Mutating a minibinder against an ADP-ribosyltransferase exoenzyme

A tyrosine sits on a strand of the target, the ADP-ribosyltransferase exoenzyme of Methanimicrococcus blatticola, in a region that mixes greasy side chains with polar loops. All structures and binding outcomes here are computed from modelled complexes, and none is measured.

Target sequence: MIDSAIEKSHVNVEQNIYRAVQDDDWLLEKYVGGIFCEKAFGSYSLKIENAMSYINPENPIIFRRLLNKNTKALYLDKSEYEILLPRNIENEIITIETVKILDYKTKMYTIEDKRVKK

Starting binder, 75 residues: MTKYEIIQDLLIDEFGEPMFSINTEEELRDMVSDMLTYMRGEGINVSDDDLDELVEIIDNEGSMEAIVNFFLARA

This is the structural model for those sequences.
Amino acid sequence: MIDSAIEKSHVNVEQNIYRAVQDDDWLLEKYVGGIFCEKAFGSYSLKIENAMSYINPENPIIFRRLLNKNTKALYLDKSEYEILLPRNIENEIITIETVKILDYKTKMYTIEDKRVKK
Amino acid sequence: MTKYEIIQDLLIDEFGEPMFSINTEEELRDMVSDMLTYMRGEGINVSDDDLDELVEIIDNEGSMEAIVNFFLARA
């Protein structure tokens, strides 16, 4: 059902999407070039401010990814600008940066679907 | 908010869903026509004459940045 809906939808305009990460214990050994899998459906937002509402304020972490043209993704919720990604995406960490977002010193991981990148 | 961010927010707010559901050139042109009308209503110096150029930008570049920069240059 959700898998089928995502398969019928695709991105025509590339843009960044953002997701808050609440628990970073599994990130402890991750580094630039590190690989990890998002096994569940990924719920991302088109607006970084919406993603920031879900951070842990004591340890703010954001995943940033670029939706490439023709990537299968579902625009799920207009009120939250929610984009749902397919299950089992294998990601590569491209950069790790500390940036100030809405007055939070936020650790931002830029990640990329390993299948799309050479 | 910068003008870039304002334009980007307008595009996401009004055209976020259409940008994920375009399957044909006709649908793309319809979206761009609506986009030009909307942005002109917001005071950006665009018109129906810009239709082909913006369609080509989306076909070739296909990025939010390219679309925002198109409108920003005419703001």
């Amino acid at each position: 059902m959700i898998d089928s809906a995502i398969e019928k939808s695709h991105v025509n305009v590339e843009q960044n999407i953002y997701r808050a990460v609440q628990d970073d214990d599994w990130l402890l050994e991750k580094y630039v070039g590190g690989i990890f899998c998002e096994k569940a459906f990924g719920s991302y937002s088109l607006k970084i401010e919406n993603a920031m509402s879900y951070i842990n304020p004591e340890n703010p972490i954001i995943f940033r990814r670029l939706l490439n043209k023709n990537t299968k993704a579902l625009y799920l919720d207009k009120s939250e600008y929610e984009i749902l990604l397919p299950r089992n995406i294998e990601n590569e960490i491209i950069t790790i940066e500390t940036v100030k977002i809405l007055d939070y010193k936020t650790k931002m991981y830029t990640i990329e679907d390993k299948r799309v990148k050479k | 908010m910068t003008k870039y961010e304002i334009i980007q927010d307008l595009l996401i707010d009004e055209f976020g869903e259409p940008m994920f559901s375009i399957n044909t050139e006709e649908e793309l042109r319809d979206m761009v026509s609506d986009m030009l009308t909307y942005m002109r209503g917001e005071g950006i110096n665009v018109s129906d004459d810009d239709l082909d150029e913006l369609v080509e930008i989306i076909d070739n570049e296909g990025s939010m940045e390219a679309i925002v920069n198109f409108f920003l240059a005419r703001a």

That tyrosine is target Y75. Each candidate is made from the incumbent, the best design so far, and compared with it. The starting binder is the first incumbent and has no reliable modelled placement on the target.

1. The binder takes E to Y at position 17 and F to K at position 20, both in helix 1. Predicted affinity falls relative to the incumbent. Neither design docks convincingly, so contacts cannot explain the difference, and both mutations are dropped.

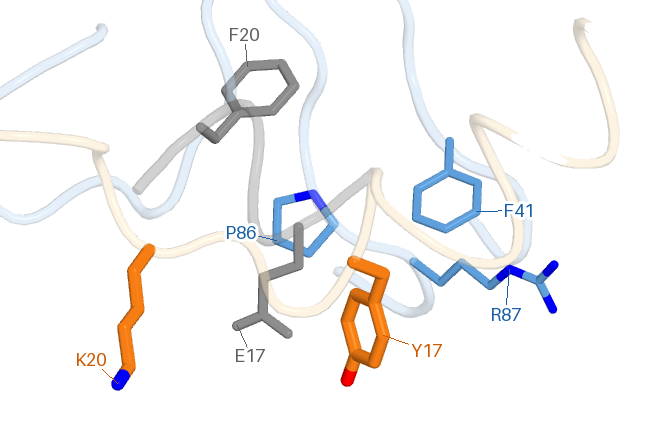
F to K at position 20 and E to Y at position 17 near target F41, P86 and R87, with the old binder laid onto the new pose, old side chains gray, new ones orange and target residues blue. Each close-up shows one of several predicted models, with close polar atoms joined by dashes; the text counts only contacts that most of the models share.

2. With I to V at loop position 22, the binder is predicted to engage the target more strongly than the incumbent does. A credible pose appears, in which V22 rests against target N12 and forms a backbone hydrogen bond to it. Valine keeps isoleucine's branching with one carbon fewer, which may let the loop settle more comfortably. This candidate becomes the incumbent.

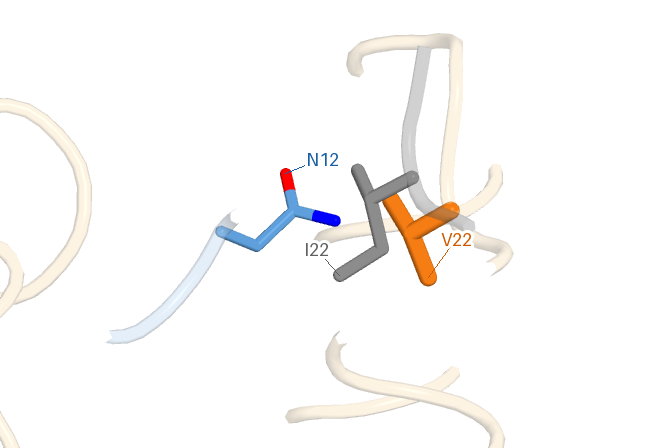
I to V at position 22, with target N12.

3. I to S at position 12 in helix 1, with M to N at position 64 in helix 4, seems to hurt predicted binding badly. In the incumbent, binder I12 lies against target L46, K47 and Y81, while M64 covers target V13 and Q15 and pairs backbones with E14. The candidate has no dependable pose. Both mutations replace hydrophobic bulk with a small polar group, and either could be responsible.

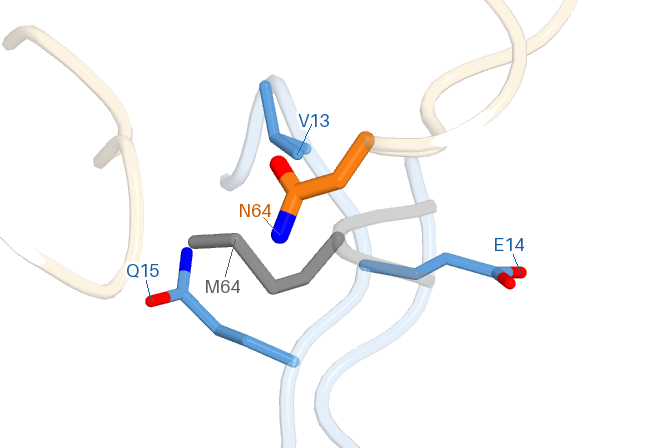
M to N at position 64, with target V13, E14 and Q15.

4. The N to S mutation at loop position 23 seems to weaken modelled binding. Both side chains only graze target H10, but binder F20 loses its contact with target L46. The cost may therefore be indirect, with the loop influencing how helix 1 sits. N23 stays.

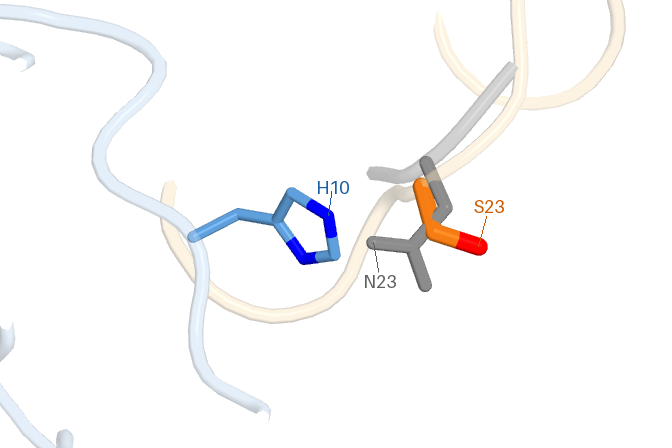
N to S at position 23, with target H10.

5. Under evaluation are F to S at position 20 and G to Q at loop position 62, and the result is a much looser predicted binder. The incumbent's F20 nestles among target V11, L46, L67, Y75 and I83, and its G62 hydrogen-bonds backbone to backbone with target E14. The candidate cannot be placed reliably. Serine would leave the greasy pocket unfilled, and glutamine may resist a backbone shape that glycine allows, but the effects are not separated.

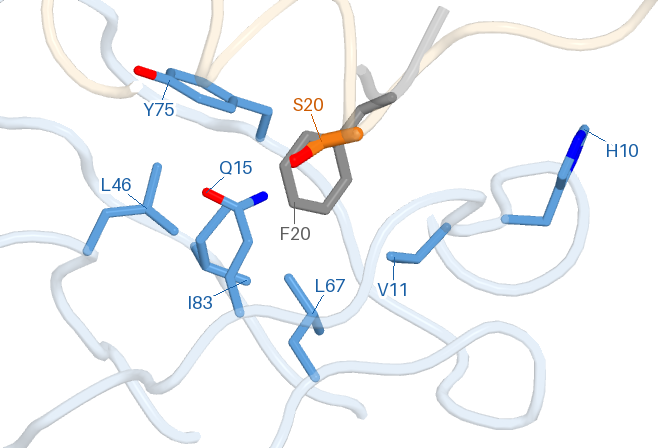
F to S at position 20, with target H10, V11, Q15, L46, L67, Y75 and I83.

6. For V to I at position 22 with D to E at position 59 in helix 3, computed affinity falls. I22 makes backbone hydrogen bonds to target H10 and N12 but gives up valine's snug fit against N12. Position 59 skims target K69 with either acid. Binder F20 also loses target L46, and M64 loses target V13, so the added hydrogen bond apparently does not pay for the lost packing.

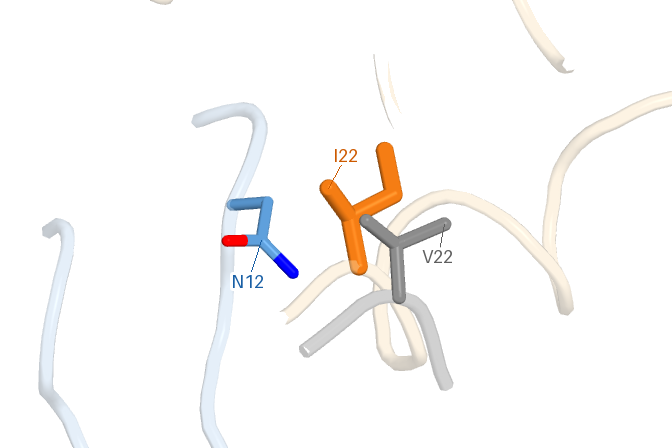
V to I at position 22, with target N12.

7. With S to L at position 21 in helix 1, the binder is predicted to engage the target far less strongly. S21 has only a glancing contact with target N12, yet this mutation alone leaves no trustworthy pose. The contacts do not explain so large a loss; leucine may be too bulky where the helix runs into the loop.

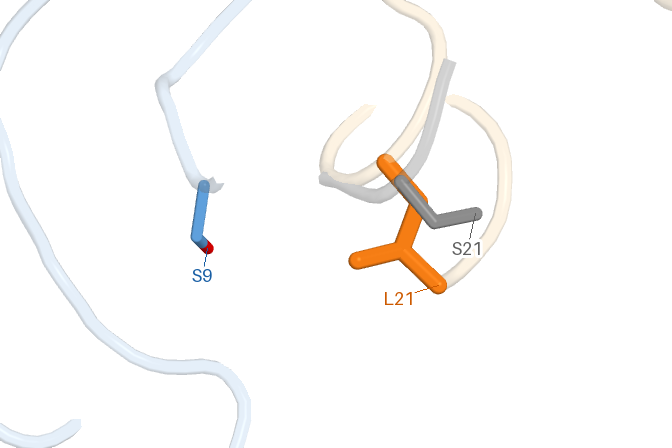
S to L at position 21, with target S9.

8. E to S at position 17, with V to I at position 22, seems to hurt predicted binding. S17 still meets target Y75, as E17 does. I22 again hydrogen-bonds through the backbone to target H10 and N12 while losing the close fit against N12, and binder M64 again loses target V13. The repetition casts suspicion on isoleucine, though serine is not cleared. V22 stays.

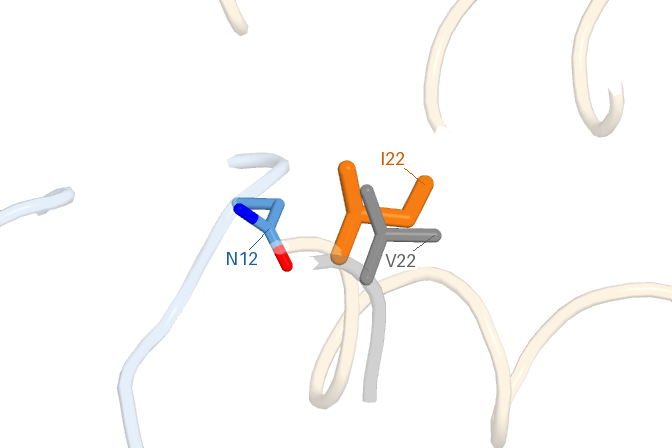
V to I at position 22, with target N12.

9. This candidate combines D to G at position 13, E to L at position 17 and M to Y at position 19, all in helix 1, with G to F at position 62. The set seems to damage modelled binding severely, and no reliable pose remains. In the incumbent, binder D13 forms a salt bridge with target K47 and a hydrogen bond to Y81. E17 leans on target Y75, M19 bonds to the backbone of target N12 and covers V13, and G62 pairs with target E14. Glycine cannot supply the salt bridge and tends to loosen helices, but no single mutation can be blamed.

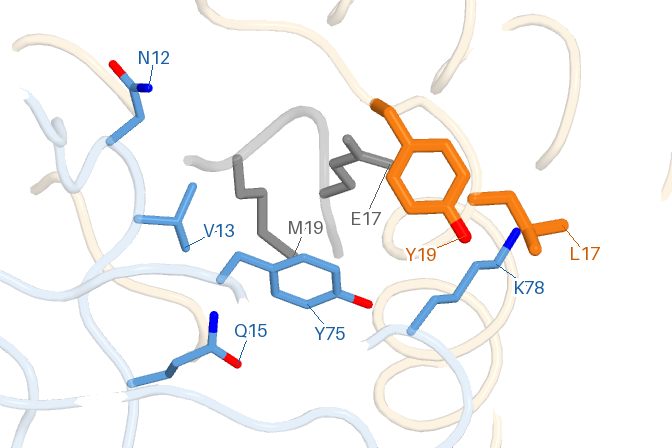
M to Y at position 19 and E to L at position 17, with the variant laid onto the earlier design's pose beside target N12, V13, Q15, Y75 and K78.

10. Under evaluation are V to S at position 22, N to T at position 23, I to S at position 58 in helix 3 and S to Y at loop position 63. The result is a far looser predicted binder with no settled placement. The incumbent's V22 holds target N12 and its I58 makes a backbone hydrogen bond to target K69, while N23 brushes target H10 and S63 brushes V13 and E14. Losing two hydrophobic side chains could disturb both interface and fold, though the cause is unresolved.

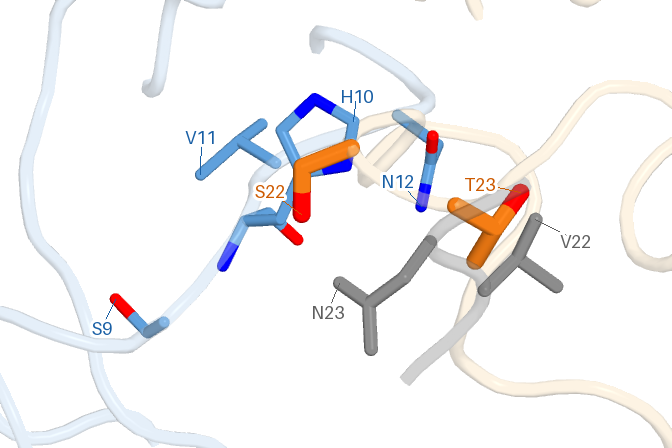
V to S at position 22 and N to T at position 23, with the variant laid onto the earlier design's pose beside target S9, H10, V11 and N12.

11. For D to E at position 9 in helix 1 with S to F at position 63, predicted affinity falls sharply, and the pose becomes uncertain. Binder D9 already lies near the like charge of target E49, and a longer acid might increase the repulsion. Alternatively, phenylalanine may crowd the loop where S63 lightly meets target V13 and E14.

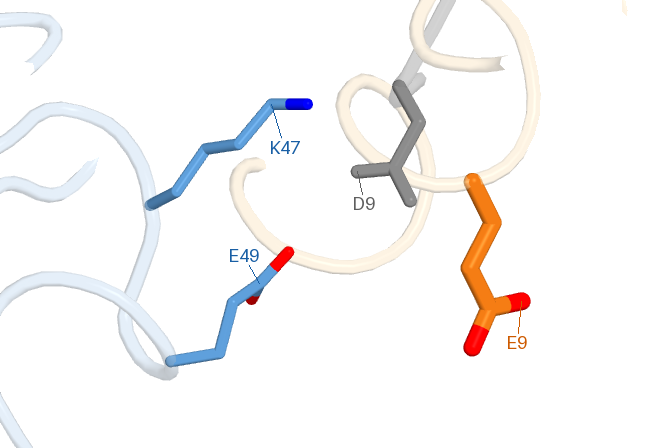
D to E at position 9, with the variant laid onto the earlier design's pose beside target K47 and E49.

12. With F to Y at position 20 and M to I at position 64, the binder is expected to engage the target much less strongly. Both look conservative, yet the candidate does not dock convincingly. Tyrosine would bring a hydroxyl into the largely nonpolar pocket that F20 fills, and branched isoleucine may not follow methionine's path across target V13 and Q15. Either could account for the loss.

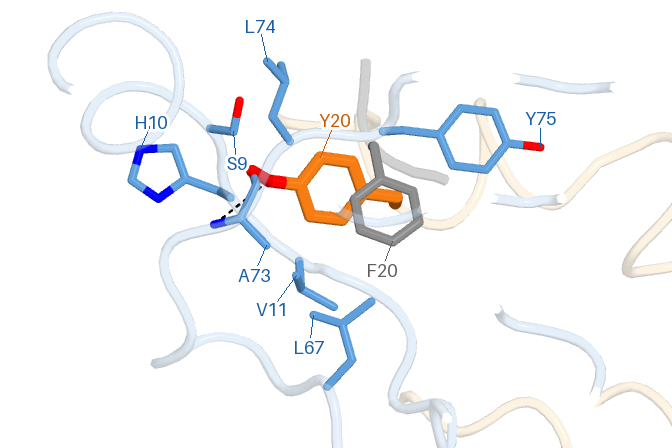
F to Y at position 20, with target S9, H10, V11, L67, A73, L74 and Y75.

13. G to A at position 16 and M to W at position 19, both in helix 1, seem to help predicted binding greatly. Where G16 hardly reaches target Y75, A16 sits against it. W19 keeps methionine's backbone hydrogen bonds to target N12 and its contact with V13, and binder F20 gains target A73. Alanine probably fills a small gap and steadies the helix, while tryptophan offers a broader surface. The credit belongs to the pair, and both enter the incumbent.

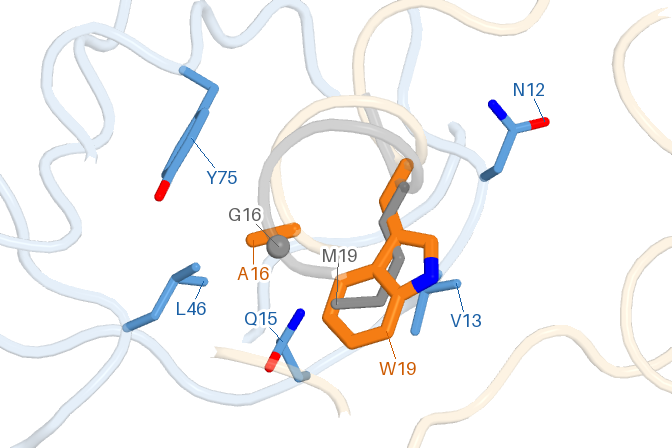
M to W at position 19 and G to A at position 16, with target N12, V13, Q15, L46 and Y75.

14. The D to E mutation at position 59, now alone, seems to do nothing to modelled binding. Either residue makes a backbone hydrogen bond to target K69, which plausibly makes side-chain length unimportant. This points to I22 as the likelier liability in candidate 6, although the background differs. The incumbent keeps D59.

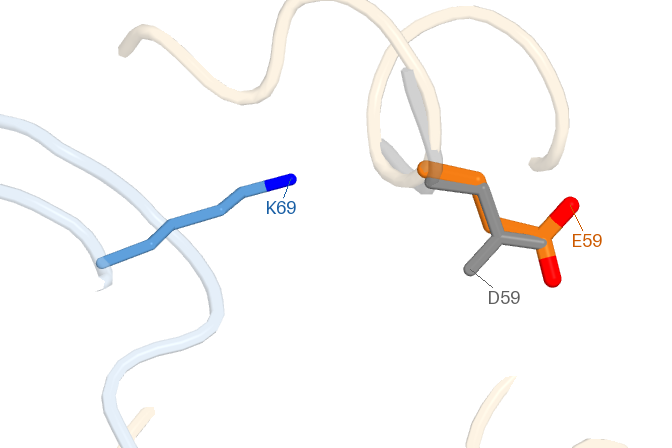
D to E at position 59, with target K69.

15. Under evaluation are N to D at position 23, D to E at position 59, E to P at loop position 61 and S to T at position 63. The result is a tighter predicted binder. D23 settles against target H10, which N23 only grazes, and E59 keeps the backbone bond to target K69. P61 stays marginally near K69 and loses glutamate's faint contact with target E14, while T63 skims V13 and E14 as serine does. An acid may suit the histidine, and proline may stiffen the loop while removing a charge near E14, but neither is isolated. All four are carried forward.

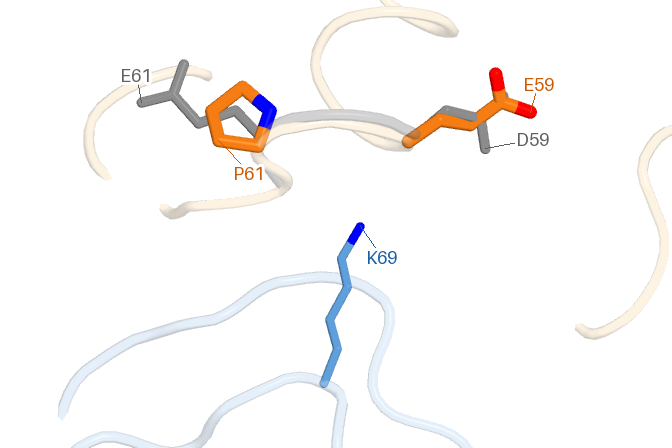
D to E at position 59 and E to P at position 61, with target K69.

16. For A to G at position 16 with V to I at position 22, predicted affinity falls. G16 retreats to a faint contact with target Y75, and I22 keeps the backbone bond to target N12 without valine's packing. Binder F20 loses target L46 and A73, and D23 loses its hold on H10. These small reversions together appear to unseat neighbouring contacts, and neither is kept.

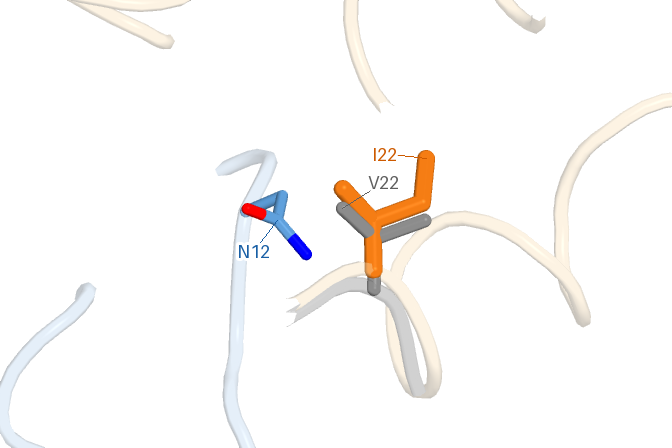
V to I at position 22, with target N12.

Candidate 15 is the best design overall, with a confidently modelled interface and far stronger predicted binding than the start. It carries A16, W19, V22, D23, E59, P61 and T63.

Final binder: MTKYEIIQDLLIDEFAEPWFSVDTEEELRDMVSDMLTYMRGEGINVSDDDLDELVEIIENPGTMEAIVNFFLARA

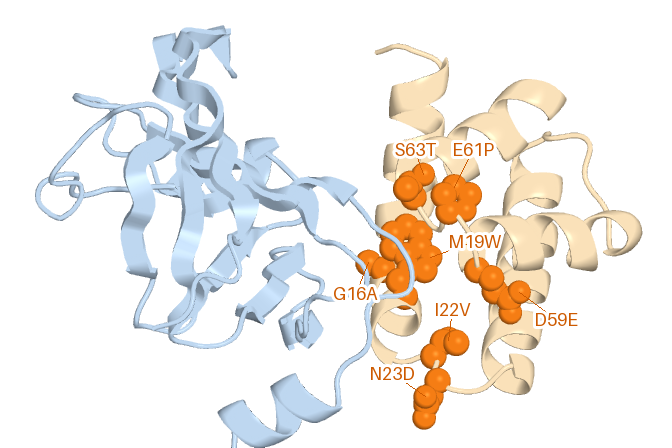
The whole final complex, with the target pale blue, the binder pale orange and side chains that differ from the start as orange spheres.

The predictions favor a binder whose helix 1 sets F20 into the pocket of target V11, L46, L67, A73, Y75 and I83. Around it, they favor small A16 and neighbouring E17 against target Y75, hydrophobic I12 against target L46, K47 and Y81, and acidic D13 paired with K47. Binder W19, M64 and I67 supply nonpolar cover for target V13.

The target's loop from H10 to E14 offers backbone partners, with binder F20 bonding to H10, W19 and V22 to N12, and G62 and M64 to E14. Valine is preferred over isoleucine at binder position 22, with a small serine at 21 and aspartate at 23 beside target H10. Binder positions 58 and 59 reach target K69 through backbone hydrogen bonds, and either acid serves at 59.

The predictions argue most directly against leucine at binder position 21 and serine at 23. On evidence from combined mutations only, they also discourage polar replacements at 12, 20 and 64, glycine at 13 or 16, larger residues at 62, aromatic rings at 63, and a longer acid at 9, near target E49.